The target is a bacterial response regulatory domain-containing protein.

Target sequence: MDKKQKTVMIVEDDLILNLLYESYLEKLGYGAEGELVYGKTAIEIAKRIKPDLILMDISLEGEMDGIDAMLEIRKFSDVPVIYITGNSDPYHVERAKETNYLDYLVKPIEFDVLKESLVKNFEKL

Starting minibinder sequence: PSALSLAERRHRAMIEELTEGVFPLYKKALKAYKRENGLNPDDDPEEDRRIRRMIRRTLYQHL

Here is the predicted structure of the unmutated complex.
Amino acid sequence: MDKKQKTVMIVEDDLILNLLYESYLEKLGYGAEGELVYGKTAIEIAKRIKPDLILMDISLEGEMDGIDAMLEIRKFSDVPVIYITGNSDPYHVERAKETNYLDYLVKPIEFDVLKESLVKNFEKL
Amino acid sequence: PSALSLAERRHRAMIEELTEGVFPLYKKALKAYKRENGLNPDDDPEEDRRIRRMIRRTLYQHL
């Protein structure tokens, strides 16, 4: 089966990290949409491209964090989400549960960590 | 060599590998930007070296 049929949307506002995650996903055979994305534009892009999975950084620049953006996306989509964060604060983890996430990964994210999460949690692909 | 020296060499090798994965993606985006804005998209070896150094430094800061 050709994994390039699956498209992953990356929400990360650091350009180099965004491209790093894109390179990881390409190695794994996924299509990746990795533009610099703020919370509000993440919602609009998710409506437009209908990704098969979202990699969501919780700590986005601006007033809306990644969990807030995902709550808005849940109003119209059940798309799976994997969170990426520099912060494992239990309060943020509890908020994230309302979005029914697949996994919650703490930075720094290495290739094998992302690969293992996708295999374990996204294996139906 | 000390254990720190060995671990440092492994870390540097990882960063170099990741830099080479990111570089073509960065170049693709940069060329598209240059074309859209009427700039010269041709390759420049000195620019390429500066881009690789920037990517490497950023990856060191995050990984």
């Amino acid at each position: 089966m050709d994994k390039k049929q699956k498209t992953v949307m990356i929400v990360e506002d650091d350009l180099i990290l965004n491209l790093l995650y894109e390179s990881y996903l390409e190695k794994l055979g996924y299509g990746a949409e990795g533009e610099l994305v703020y919370g509000k534009t993440a919602i609009e892009i998710a409506k437009r491209i209908k990704p098969d999975l979202i990699l969501m950084d919780i700590s986005l620049e601006g007033e809306m964090d990644g969990i807030d953006a995902m709550l808005e996306i849940r109003k119209f989509s059940d798309v799976p989400v994997i969170y990426i964060t520099g912060n494992s604060d239990p309060y943020h983890v509890e908020r994230a549960k309302e979005t029914n996430y697949l996994d919650y990964l703490v930075k720094p994210i290495e290739f094998d960590v992302l690969k293992e999460s996708l295999v374990k949690n996204f294996e139906k692909l | 060599p000390s254990a720190l020296s060995l671990a440092e060499r492994r870390h540097r090798a990882m960063i170099e590998e990741l830099t080479e994965g990111v570089f073509p993606l960065y170049k693709k985006a940069l060329k598209a930007y240059k074309r859209e804005n009427g700039l010269n998209p041709d390759d420049d070896p000195e620019e390429d070296r500066r881009i690789r150094r920037m990517i490497r430094r950023t990856l060191y800061q995050h990984l």

All structures and effects on binding here come from computed models of the complex, with nothing measured.

## Round 1: T58W

We begin on the binder's second helix, where Thr58 rests against the target's Ile16. T58W replaces this small side chain with the largest available, and the substitution is predicted to be deleterious. The model can no longer place the binder with confidence, perhaps because the indole ring needs more room than there is beside Ile16.

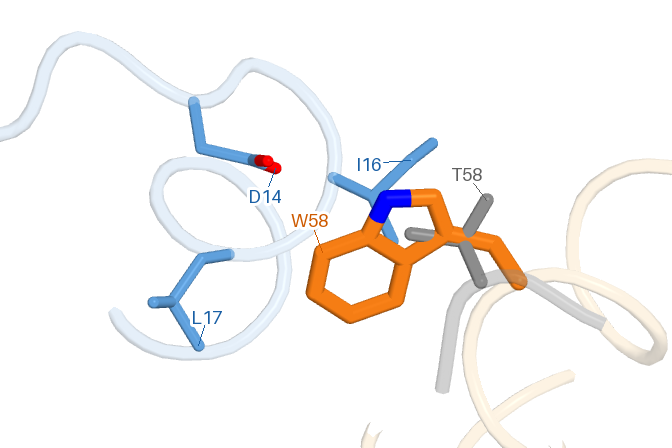
T58W near target Asp14, Ile16 and Leu17, with the old side chain gray, the new one orange and target residues blue. The close-ups each come from a single predicted structure, whose polar contacts are dashed; the discussion ignores those that don't recur across predictions.

## Round 2: P45E

Binder Pro45, also in the second helix, has no consistent contact with the target. With P45E, predicted binding is essentially unchanged. The glutamate finds no partner on the target either, so we keep the proline.

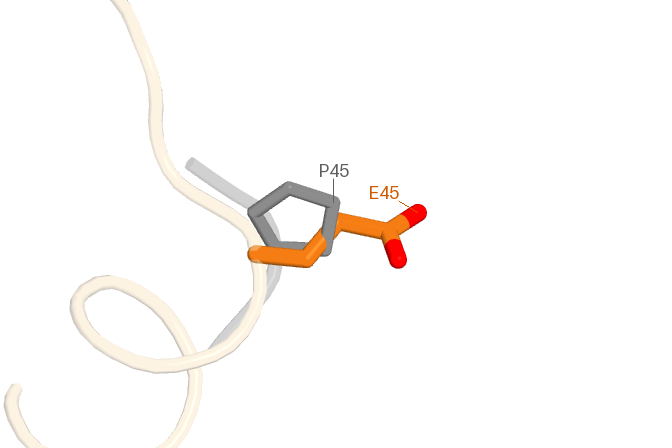
P45E, with no target residue close enough to be drawn.

## Round 3: Y26F

On the binder's first helix, Tyr26 lies against the target's Leu15, Ile16 and Leu19. Y26F removes only its hydroxyl group. The variant ranks far worse, and its position on the target becomes uncertain. Phenylalanine should suit such nonpolar neighbours, so the contacts do not explain what the hydroxyl contributes.

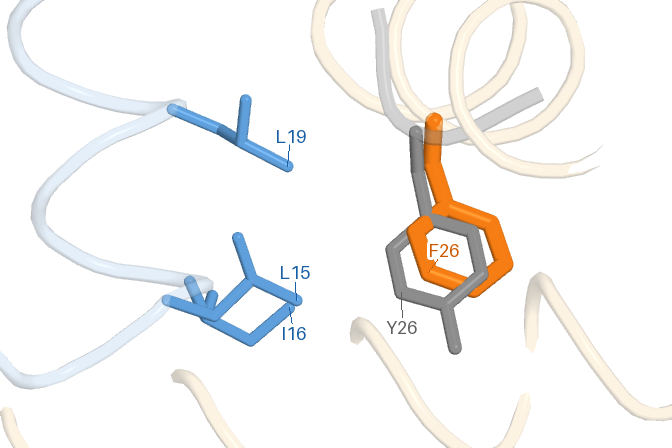
Y26F, laid onto the earlier design's pose, with target Leu15, Ile16 and Leu19.

## Round 4: V22A

One helical turn earlier, binder Val22 touches the target's Leu19 and Leu20. V22A trims it to a methyl group, and predicted binding is sharply reduced. No reliable arrangement of the complex emerges. Valine's branches probably fill space against those leucines that alanine leaves empty.

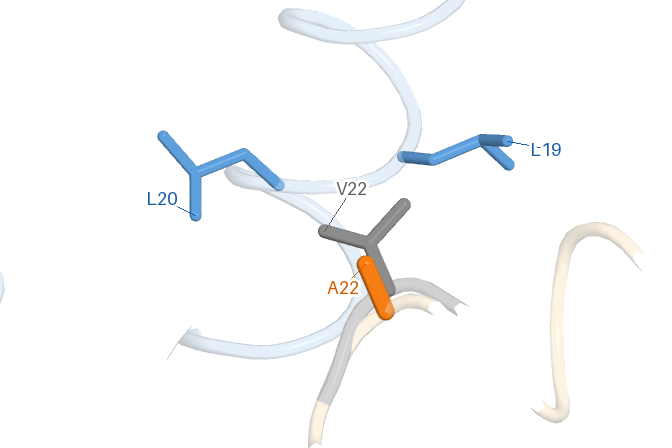
V22A, laid onto the earlier design's pose, with target Leu19 and Leu20.

## Round 5: V22I

V22I makes the same valine, against target Leu19 and Leu20, larger by one carbon. This comes out behind in the prediction, though less severely than alanine. Isoleucine still reaches both leucines. Taken together, the variants suggest a space closely matched to valine, so that stays.

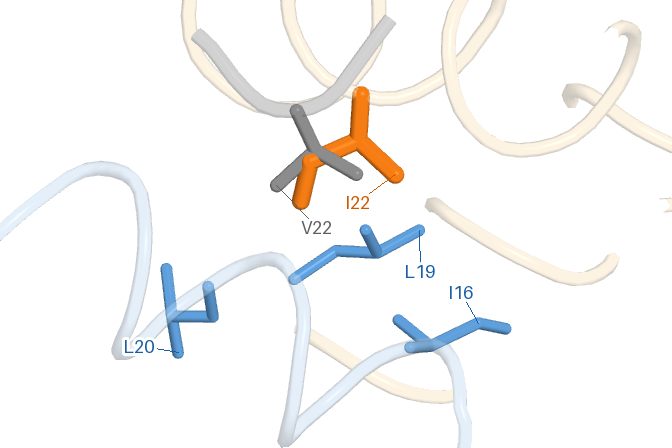
V22I beside target Ile16, Leu19 and Leu20.

## Round 6: L59F

Back on the second helix, binder Leu59 leans on the target's Ile16. L59F keeps the position hydrophobic but makes it aromatic. It is predicted to be strongly deleterious, leaving the binder without a dependable placement. A broad, rigid ring may be unable to follow the surface that leucine fits.

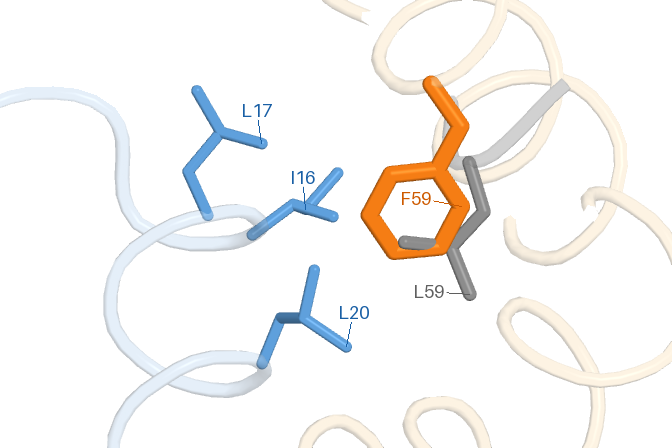
L59F beside target Ile16, Leu17 and Leu20.

## Round 7: A29R

Ala29, on the binder's first helix, makes no lasting contact with the target. A29R gives it a long, positively charged side chain, and predicted binding is improved.

The arginine lies along target Leu19, forms a salt bridge with Glu22 and donates a hydrogen bond to the backbone of Gly34. It likely helps because its hydrocarbon stem suits the leucine while its charged tip reaches polar groups beyond. The A29R variant becomes the best design so far, and we build on it.

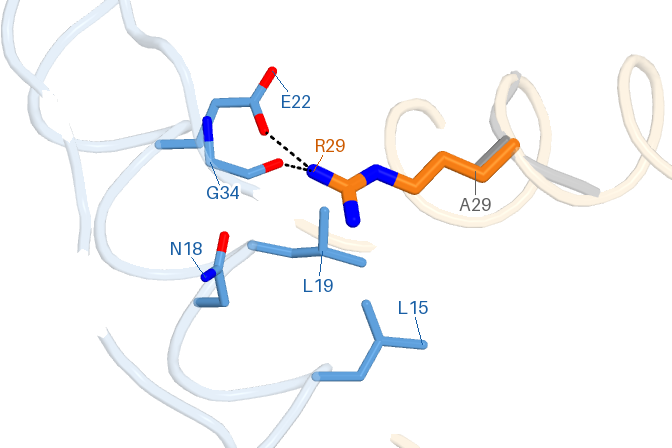
A29R among target Leu15, Asn18, Leu19, Glu22 and Gly34.

## Round 8: L59T

We return to binder Leu59 and its contact with target Ile16. L59T, which makes the residue shorter and more polar, falls far behind the best design so far in the prediction. Threonine only grazes Ile16. Considering phenylalanine too, the position seems to need both leucine's reach and its shape.

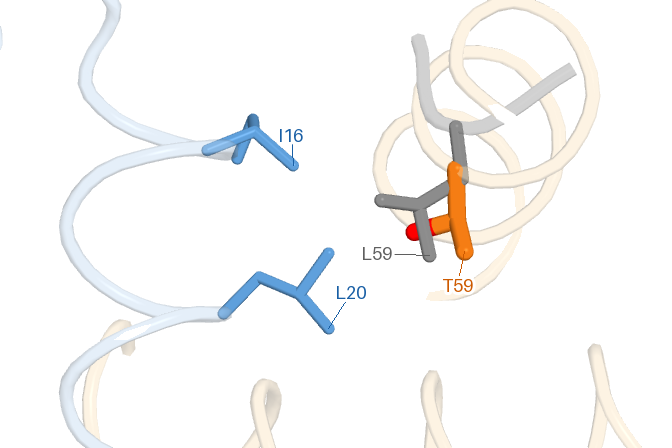
L59T beside target Ile16 and Leu20.

## Round 9: L25M

Leu25, on the binder's first helix, sits against the target's Leu19, Glu22 and Ser23. L25M substitutes an unbranched, more flexible side chain, and the design ranks worse. Methionine keeps the same neighbours, but binder Tyr26 loses touch with target Ile16. The different shape may disturb the packing nearby, and Leu25 is retained.

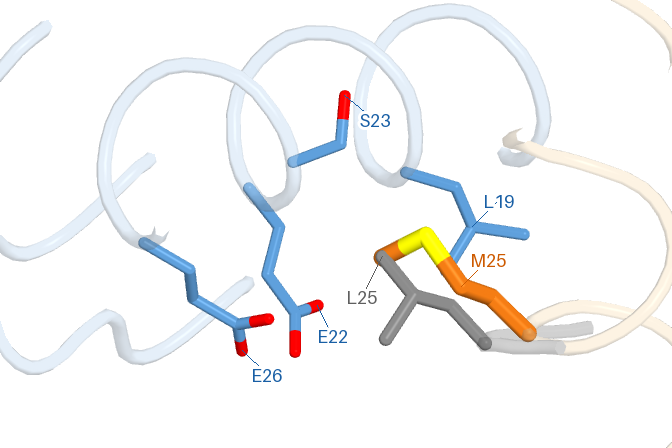
L25M beside target Leu19, Glu22, Ser23 and Glu26.

## Round 10: H62I

Near the end of the second helix, binder His62 meets the target's Leu17. H62I is predicted to be neutral. Isoleucine makes the same contact, which suggests that covering Leu17 does not depend on histidine's ring or its polarity. With nothing clearly gained, histidine remains.

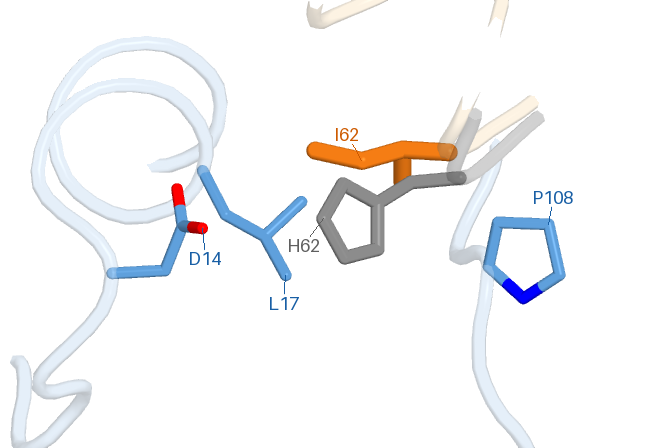
H62I near target Asp14, Leu17 and Pro108.

## Round 11: I55Y

Binder Ile55 is another second-helix residue touching the target's Ile16. I55Y introduces a large aromatic group, and predicted binding drops steeply. The model cannot settle on how the proteins meet. As with the rings at binder positions 58 and 59, crowding around Ile16 is a plausible cause.

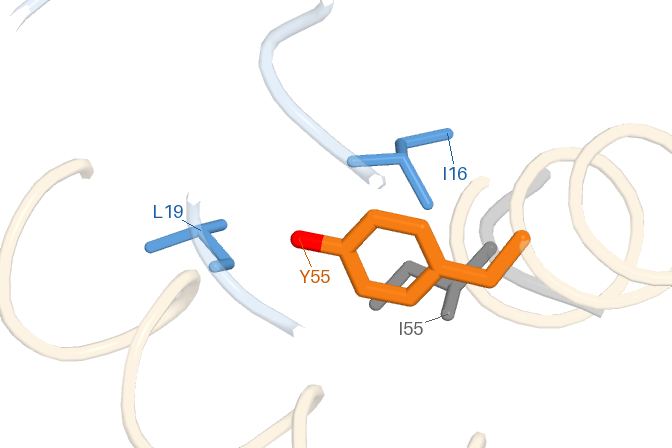
I55Y beside target Ile16 and Leu19.

## Round 12: L25Y

L25Y revisits the binder leucine that covers target Leu19, Glu22 and Ser23. The variant ranks far worse than the best design so far. Yet tyrosine keeps those contacts and also reaches target Glu26, forming a hydrogen bond with it. The contacts alone do not explain the loss. Since methionine also trails, leucine's compact, branched shape may matter more than extra reach.

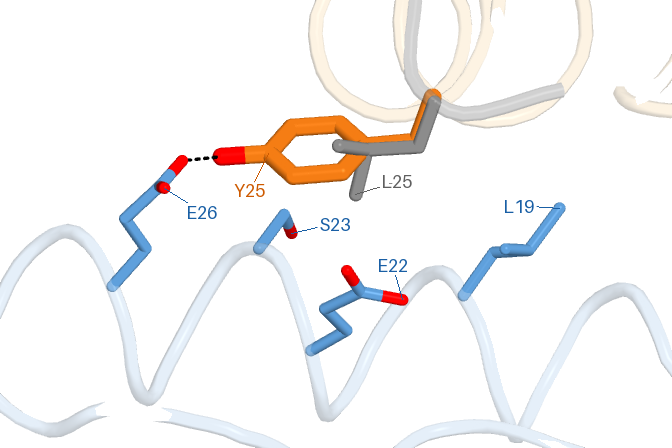
L25Y beside target Leu19, Glu22, Ser23 and Glu26.

## Round 13: Y33W

Farther along the first helix, binder Tyr33 has no regular partner on the target. Y33W comes out about level in the prediction. Tryptophan also stays clear of the interface, presumably why its bulk matters little, and it is not carried forward.

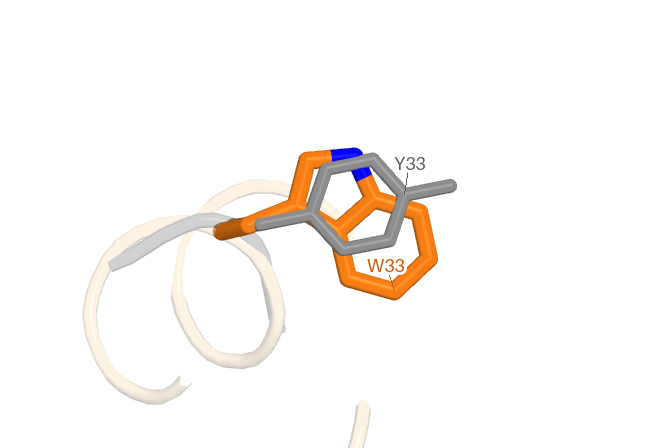
Y33W, with no target residue near enough to show.

## Round 14: G21M

Gly21, in the binder's first helix, just brushes the target's Ser23. G21M adds a long side chain where there was none, and is predicted to be highly deleterious. Methionine does contact target Ser23 and Tyr24, but it may act as a wedge where glycine lets the helices approach closely.

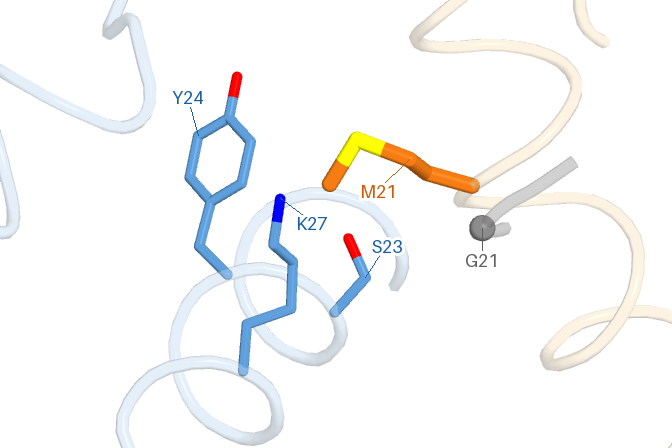
G21M near target Ser23, Tyr24 and Lys27.

## Round 15: L18N

Binder Leu18, also on the first helix, lies against the target's Leu20. L18N exchanges it for a polar amide, and the design comes out far ahead in the prediction.

Asparagine still touches Leu20, while the contacts change elsewhere. Binder Glu17 gains a salt bridge with target Lys27, and the binder's terminal Leu63 leaves target Pro108 for Leu20. One reading is that replacing leucine lets the binder settle a little differently, gaining a charge pair while Leu63 supplies nonpolar cover. Asn18 joins Arg29 in the best design so far.

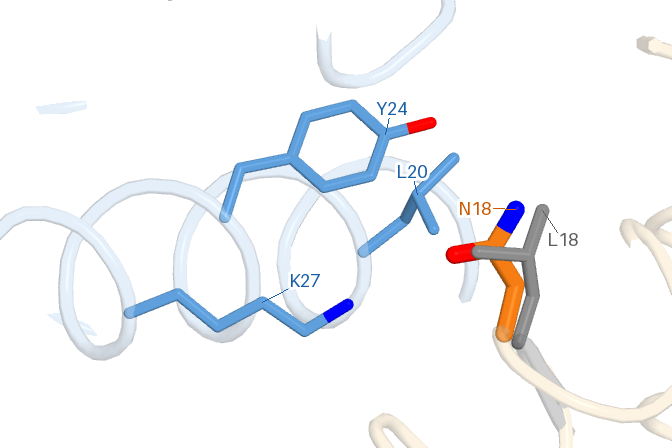
L18N near target Leu20, Tyr24 and Lys27.

## Round 16: T58I

T58I takes us back to binder Thr58, against target Ile16. Predicted binding is about the same. Isoleucine, which branches close to the backbone as threonine does, preserves the contact. Given the tryptophan result, size probably matters more than polarity here. We keep threonine.

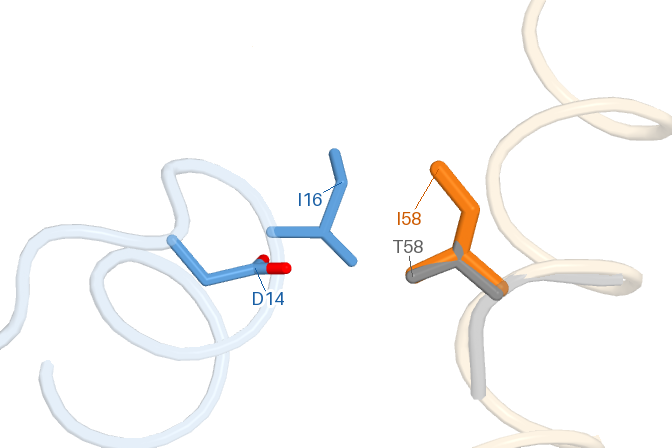
T58I beside target Asp14 and Ile16.

## Round 17: A7E

Binder Ala7, early in the first helix, does not engage the target consistently. A7E adds a negative charge and ranks about the same as the best design so far. The glutamate likewise forms no stable contact, so alanine stays.

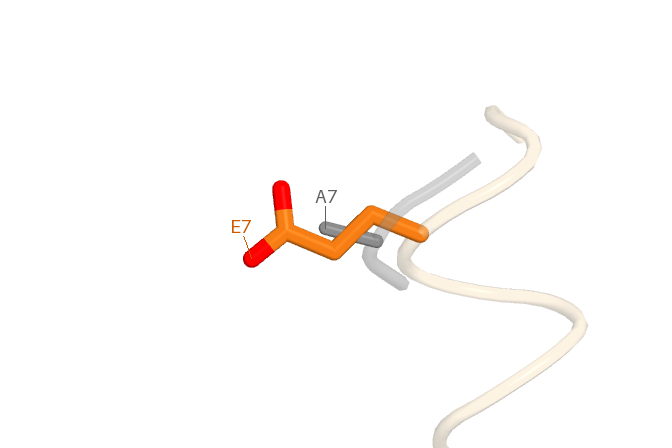
A7E, with no target residue within drawing range.

## What the target wants

The best design overall carries L18N/A29R. It ranks far better than the start, and its interface is predicted with confidence.

Final sequence: PSALSLAERRHRAMIEENTEGVFPLYKKRLKAYKRENGLNPDDDPEEDRRIRRMIRRTLYQHL

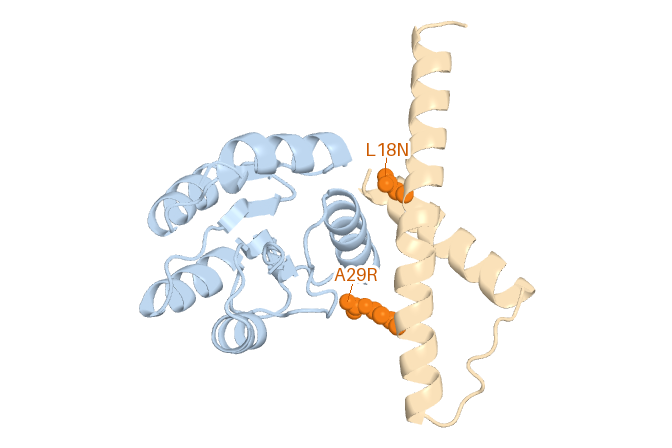
The final complex, with the target pale blue, the binder pale orange and the side chains changed by L18N/A29R as orange spheres.

The predictions favor closely fitted cover for the target's hydrophobic helical stretch of Leu15, Ile16, Leu17, Leu19 and Leu20. On the binder's first helix, that means a small branched valine at 22, leucine at 25 and tyrosine, with its hydroxyl, at 26. From the second helix, Met54, Ile55, Thr58 and Leu59 gather around target Ile16, with aliphatic side chains preferred at 55 and 59. Position 58 accepts threonine or isoleucine, and position 62, over target Leu17, accepts histidine or isoleucine.

The predicted gains come from polar side chains bordering this patch. Asparagine at binder position 18 accompanies the salt bridge from binder Glu17 to target Lys27, and the move of binder Leu63 onto target Leu20. Position 29 favors arginine's long reach. In the final model it touches target Leu15, Leu19 and Glu35 and keeps its hydrogen bond to the Gly34 backbone, although the earlier salt bridge with Glu22 is no longer seen.

The models argue against aromatic rings at binder positions 25, 55, 58 and 59, against shrinking Val22 or Leu59, and against a long side chain in place of Gly21. Even conservative substitutions at 22, 25 and 26 carry a predicted cost, while those tried away from the interface, at 7, 33 and 45, make little difference. On this target, the predictions favor preserving the fit of the hydrophobic core and adding polar contacts at its edge.